Researcher: The target is the CRISPR-associated endoribonuclease Cas2 from the PVC group, possibly a single domain of it. The site is a face of beta strands bordered by helices and loops, and the binder is a nanobody, numbered sequentially along its chain like the target.

Target sequence: MRRCYLVCYDIRDPKRLRRVHKVLKGYGEAWQLSVFFCVLQDIDRVRLQSELEEQMNLSEDQAVILDLGASEQEARKAATVIGHSLPEQYGGVVVV

Starting nanobody: QVQLQESGGGLVQAGGSLRLSCAASGRTNSDTIYGWFRKAPGKEREFVAAIIVRVDRTYYADSVKGRFAFSRDNAKNTVYLQMNSLKPEDTAVYYCVAIVFGEEYGGGPGVGIYWGQGTQVTVSS

Predicted complex (target, then binder):
Amino acid sequence: MRRCYLVCYDIRDPKRLRRVHKVLKGYGEAWQLSVFFCVLQDIDRVRLQSELEEQMNLSEDQAVILDLGASEQEARKAATVIGHSLPEQYGGVVVV
Amino acid sequence: QVQLQESGGGLVQAGGSLRLSCAASGRTNSDTIYGWFRKAPGKEREFVAAIIVRVDRTYYADSVKGRFAFSRDNAKNTVYLQMNSLKPEDTAVYYCVAIVFGEEYGGGPGVGIYWGQGTQVTVSS
């Protein structure tokens, strides 16, 4: 069963931050720096957690996964105010 | 920086109620997300509930939906978790978390993540 997750992370090292971001790009969409929205089945959520832990220094870094439920419509309501900002060029590549 | 101080845990019989409090100091913006997680023996820390302050929206794990209610008191800078119809499987240490957003907050862009020390909830059968 698929559920919506908000993944928020605080990574203290720039190299690890890039690697964490790369992992999350394979699972969901960036809402802003250090925040991803992911729609995942249980096995993929478990896999994501393991892959994040592999890139993190657990003594310095943190990641929190919030369960926003099964309704994508309701979960996306979280995006309207928390600084969610899709690039103005939807469907294009964003160079940051 | 944000410091979180939890209270309200204790021993309660199944079917009973408790209200957890989490007092925040140092909060600086309206984009903060507050959450509750819990850790039971032999289990990983699991999500319980979250409130997204700016839109006043709450989200709950399926296991607590309809029984737990998240609320806040802006004047006291405090969030609450009202726990009703408690079950033995709700026994855990409950942790409050604050996720603070902002481009200049917390020493860098992105988010700051702050945890409380935890409060024990024990539900006897």

Modeller: The structures and binding effects are all model predictions, so experiments might show something different. Each step is compared with the working design, the best one so far.

Researcher: What does R54G+Y59L do?

Modeller: It causes a large predicted loss. Both positions are in CDR2, where R54 lies against target V81, while Y59 rests on L68 and hydrogen-bonds to the backbone of E74. Leucine cannot make that bond, which may matter, but the variant has no reliable pose and neither substitution is isolated.

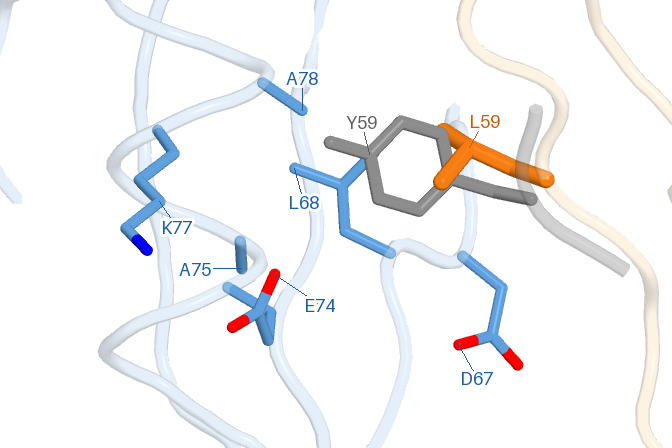
Y59L near target L68 and E74, with the old side chain gray, the new one orange and target residues blue. The close-ups each come from a single predicted structure, whose polar contacts are dashed; the description keeps to bonds found in a majority of the models.

Researcher: And V55T+Y105F?

Modeller: This is a far poorer predicted binder, with no dependable pose. Threonine adds a hydroxyl where V55 of CDR2 meets target V81, and Y105 of CDR3 has no stable target contact to lose. The contacts don't explain so large a drop.

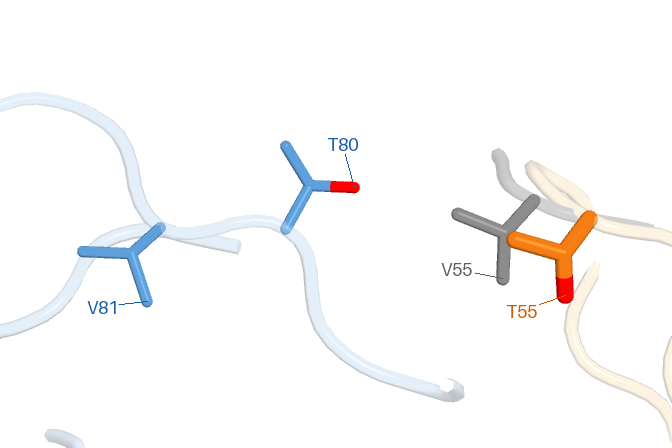
V55T beside target T80 and V81.

Researcher: How does I33E+G110N fare?

Modeller: It is expected to reduce affinity sharply, and its placement becomes uncertain. I33 in CDR1 sits against target L66 and I82, nonpolar neighbours that probably suit a charged glutamate badly. G110 in CDR3 only grazes target L33 and S34, though replacing a glycine could also strain the loop.

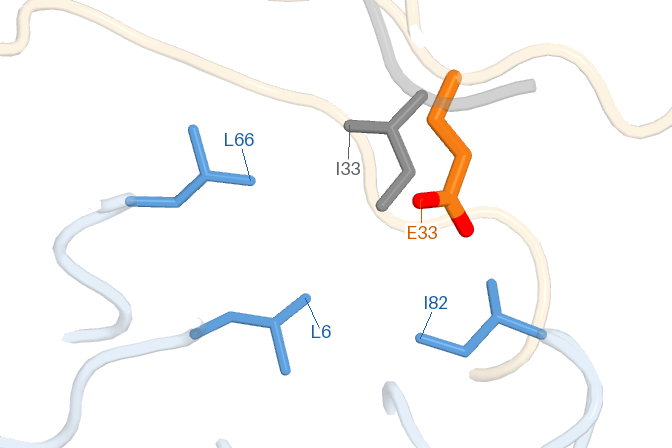
I33E, overlaid on the earlier pose, with target L6, L66 and I82.

Researcher: What about I52F?

Modeller: That gives a predicted gain and joins the working design. In CDR2, isoleucine contacts target A78, whereas phenylalanine keeps that contact and also reaches L6 and L68. The larger ring seems to fill a hydrophobic space between helix and strands.

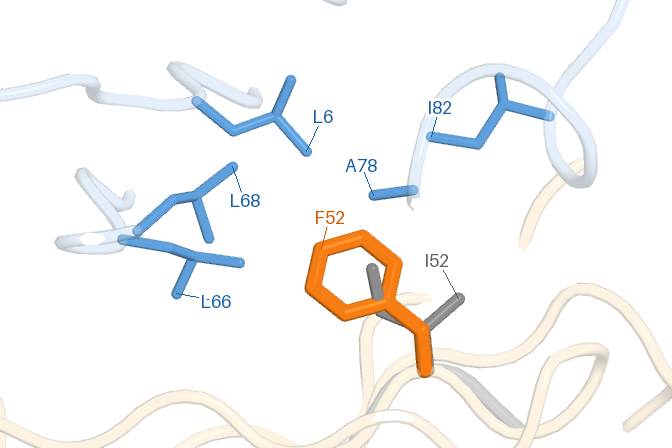
I52F among target L6, L68 and A78.

Researcher: What happens with I99W+G108I?

Modeller: Predicted affinity falls steeply, and no convincing pose emerges. I99 in CDR3 nestles against target C8, V64 and L66, where tryptophan may be too bulky. G108 merely brushes target V96, but isoleucine could restrict the loop, so either substitution may contribute.

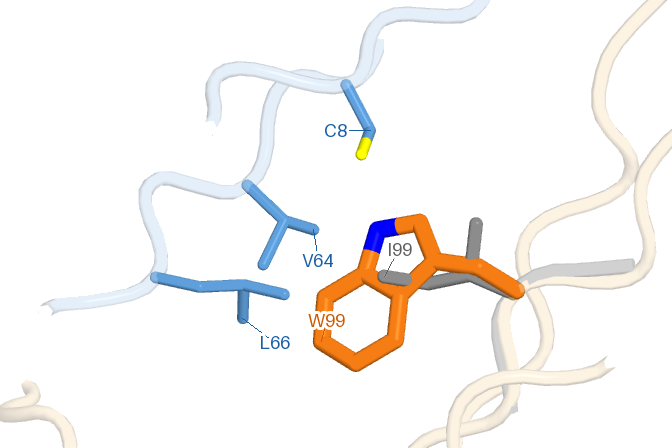
I99W, overlaid on the earlier pose, with target C8, V64 and L66.

Researcher: And I113G?

Modeller: The predicted loss is large, leaving the pose unresolved. I113 in CDR3 lies against target Y9, D10, Q62 and V64, with a backbone hydrogen bond to Q62. Glycine could still form that bond, so the likelier costs are lost side-chain packing and a floppier backbone.

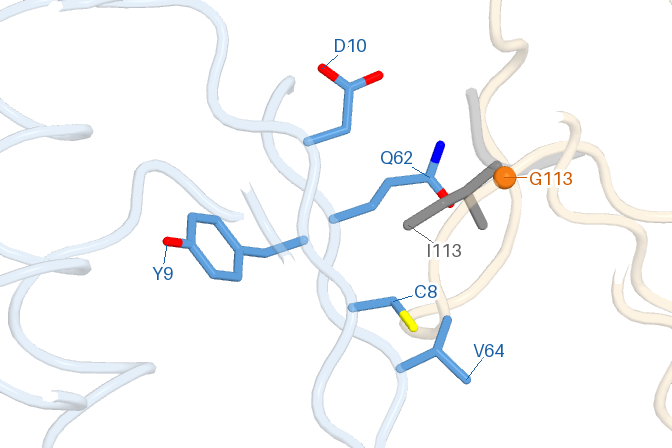
I113G, overlaid on the earlier pose, with target Y9, D10, Q62 and V64.

Researcher: How about I33F+I113N?

Modeller: The pair makes a much poorer predicted binder that cannot be placed with confidence. Phenylalanine adds bulk where I33 meets target L66, and asparagine puts a polar amide into the packing around I113. Either could be disruptive.

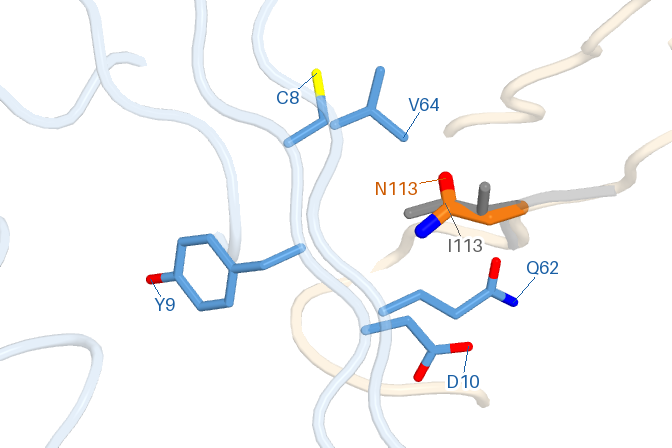
I113N, overlaid on the earlier pose, with target Y9, Q62 and V64.

Researcher: What does R57Y+I113T give?

Modeller: A large predicted loss, without a trustworthy pose. R57 in CDR2 forms a salt bridge with target E74, although it also lies against the like-charged K77. Tyrosine gives up that bridge, while threonine keeps the branching of I113 but offers less nonpolar surface. Their effects cannot be separated.

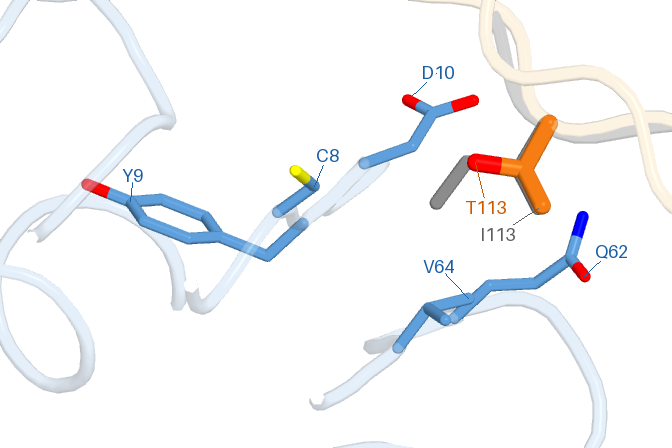
I113T, overlaid on the earlier pose, with target Y9, Q62 and V64.

Researcher: And I99H?

Modeller: It is expected to reduce affinity greatly, and the pose is unsettled. A flat, polar ring replaces the aliphatic side chain against target C8, V64 and L66. This patch probably needs both the shape and the hydrophobicity of isoleucine.

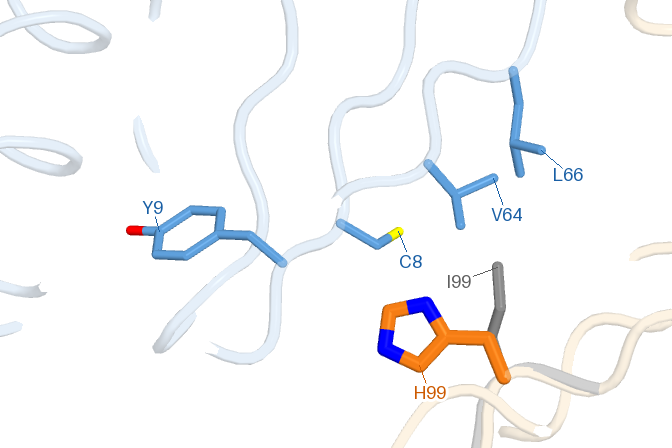
I99H, overlaid on the earlier pose, with target C8, V64 and L66.

Researcher: What is the effect of F101R?

Modeller: The variant is a far poorer predicted binder, with no clear placement. F101 in CDR3 rests on target Q32, V35 and I82. None offers a countercharge, so arginine is plausibly costly to bury there.

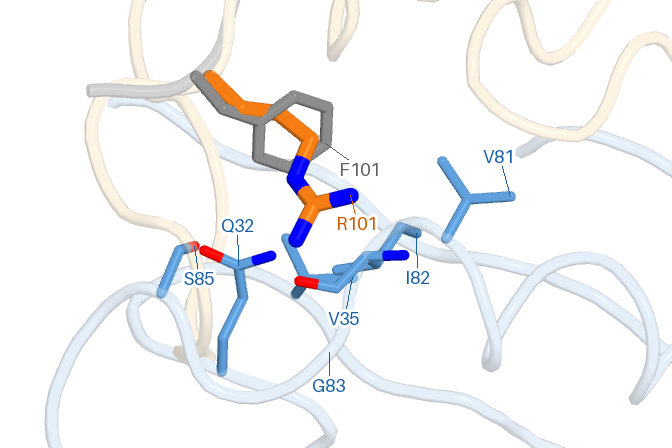
F101R, overlaid on the earlier pose, with target Q32, V35 and I82.

Researcher: How does R54S+G112K do?

Modeller: It is expected to enhance affinity, and both substitutions are kept. S54 still contacts target V81, so that contact doesn't require arginine. In CDR3, K112 only skims target D10, as the glycine does, but it brings a positive charge near that acid. The attraction may help, though neither substitution can take the credit alone.

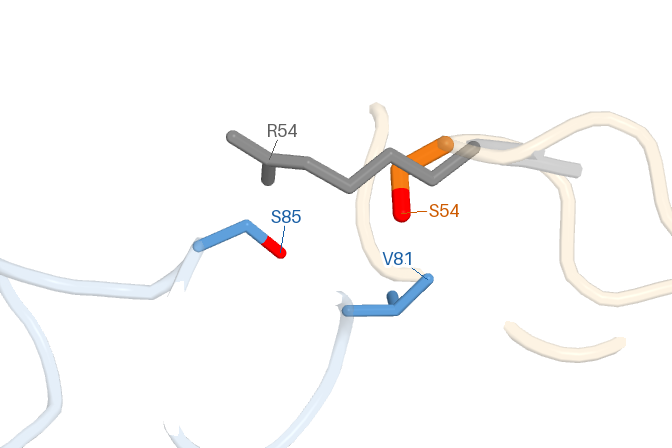
R54S beside target V81 and S85.

Researcher: And V55T+F101L?

Modeller: This is a better predicted binder and becomes the working design. T55 trades packing on target V81 for glancing contact with K77, A78 and T80. L101 only brushes target Q32 and V35, where phenylalanine presses on Q32 and I82. Both contacts lighten, but binder Y59 gains a hydrogen bond to the backbone of target A78, so the interface may be settling more favorably. V55T also appears in step 2, which suggests that the loss there depends on Y105F or the earlier sequence.

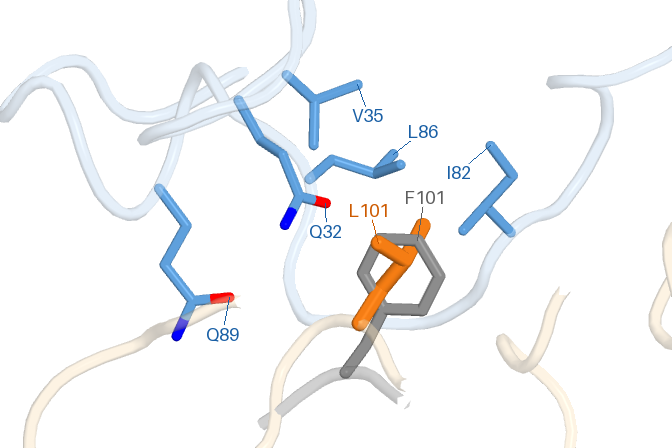
F101L near target Q32, V35 and I82.

Researcher: What about D31F+V111T?

Modeller: That brings a predicted loss. Position 31 in CDR1 has no lasting target contact either way. V111 in CDR3 touches target Y9 and S34, while threonine keeps only Y9. Binder Y59 loses its packing on A75 and A78 and its bond to A78, and framework E44 approaches the like-charged target E53. These shifts apparently outweigh new contacts from binder F52 and T55 to V81.

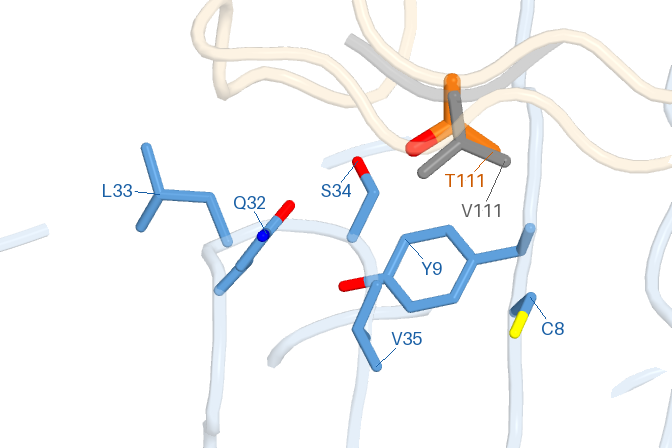
V111T beside target Y9 and S34.

Researcher: How does F52W+I99V turn out?

Modeller: Affinity is expected to drop sharply. W52 keeps the phenylalanine's contacts and adds target V81, but the shorter V99 holds only C8, losing V64 and L66. Binder T55 and L101 pick up V81 and I82, while K112 loses the salt bridge it makes with target D10 in the working design. Underfilling at position 99 is a plausible cause, though tryptophan may share the blame.

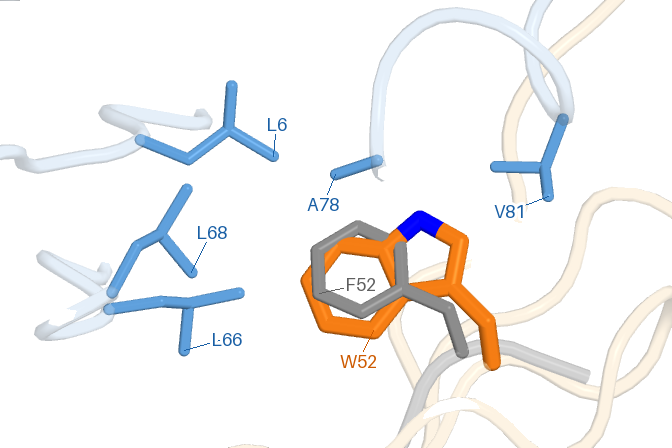
F52W among target L6, L68, A78 and V81.

Researcher: And A50P?

Modeller: It produces a large predicted loss. A50, at the start of CDR2, lightly touches target L66, and proline adds only faint contact with L68. That doesn't account for the result. Proline lacks a backbone NH and may distort the nanobody's own strand.

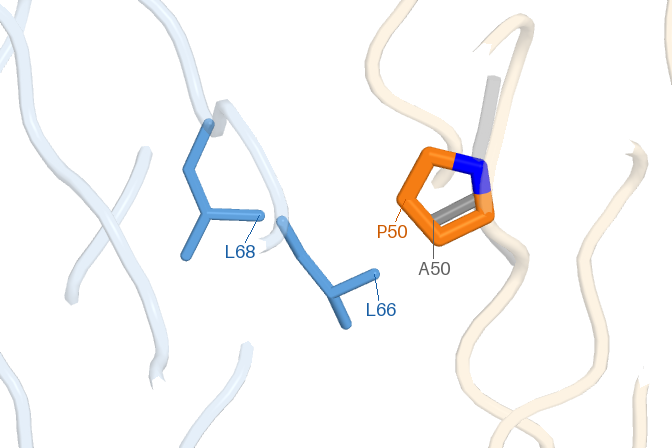
A50P beside target L66 and L68.

Researcher: What does T55S do?

Modeller: Predicted affinity is essentially unchanged, so the working design keeps threonine. Serine loses the slight contacts with target K77, A78 and T80, suggesting that they contribute little.

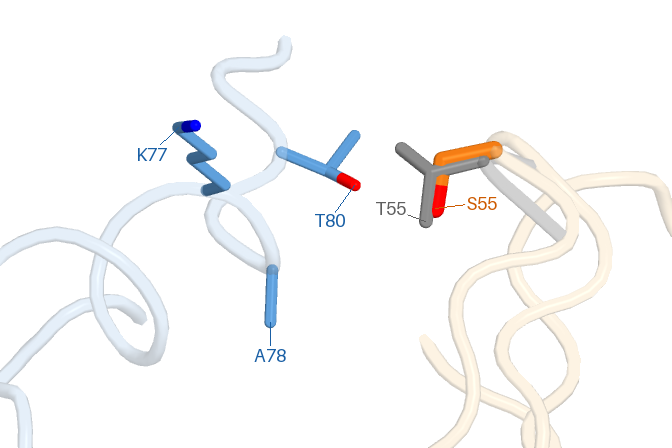
T55S near target K77, A78 and T80.

Researcher: And I99W+P109R?

Modeller: The result is a much poorer predicted binder with no credible pose. Tryptophan again may crowd target C8, V64 and L66. P109 in CDR3 hardly reaches target L33, but arginine adds charge and removes a constraint on the loop. I99W never appears alone, so its share remains an inference.

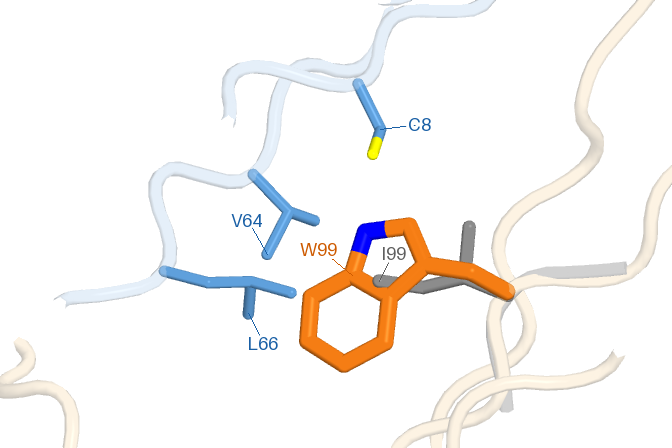
I99W, overlaid on the earlier pose, against target C8, V64 and L66.

Researcher: Which design is best overall?

Modeller: The one from step 12, carrying I52F+R54S+V55T+F101L+G112K. It is a far better predicted binder than the starting nanobody, and its interface is modelled with confidence.

Its sequence is: QVQLQESGGGLVQAGGSLRLSCAASGRTNSDTIYGWFRKAPGKEREFVAAIFVSTDRTYYADSVKGRFAFSRDNAKNTVYLQMNSLKPEDTAVYYCVAIVLGEEYGGGPGVKIYWGQGTQVTVSS

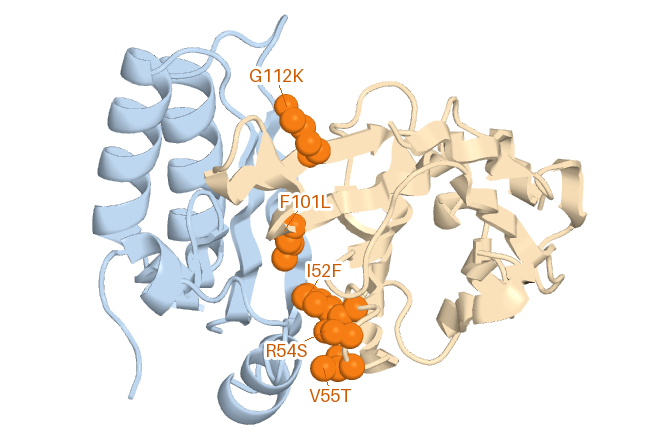
The whole final complex, with the target pale blue, the binder pale orange and side chains that differ from the start as orange spheres.

Researcher: What does this target want from a binder?

Modeller: The predictions favor well-fitted hydrophobic side chains across its strands. Isoleucine suits binder position 99, against target C8, V64 and L66, and position 113, against Y9, Q62 and V64. Binder I33 and framework F37 and F47 also cover target L66, and phenylalanine at 52 spans L6, L68 and A78.

Polar contacts surround that core. Binder Y59 hydrogen-bonds to the backbone of target E74 and A78, and binder R57, D62 and K112 pair with target E74, R3 and D10 respectively. Framework E44 and W115 hydrogen-bond to target Q49 and Q62. Small polar residues are accommodated at binder positions 54 and 55, and leucine at 101.

The predictions argue against histidine at 99, glycine at 113, arginine at 101 and proline at 50. With less certainty, since the evidence comes from paired substitutions, they also discourage resizing I99, making I113 polar or putting a charge at 33.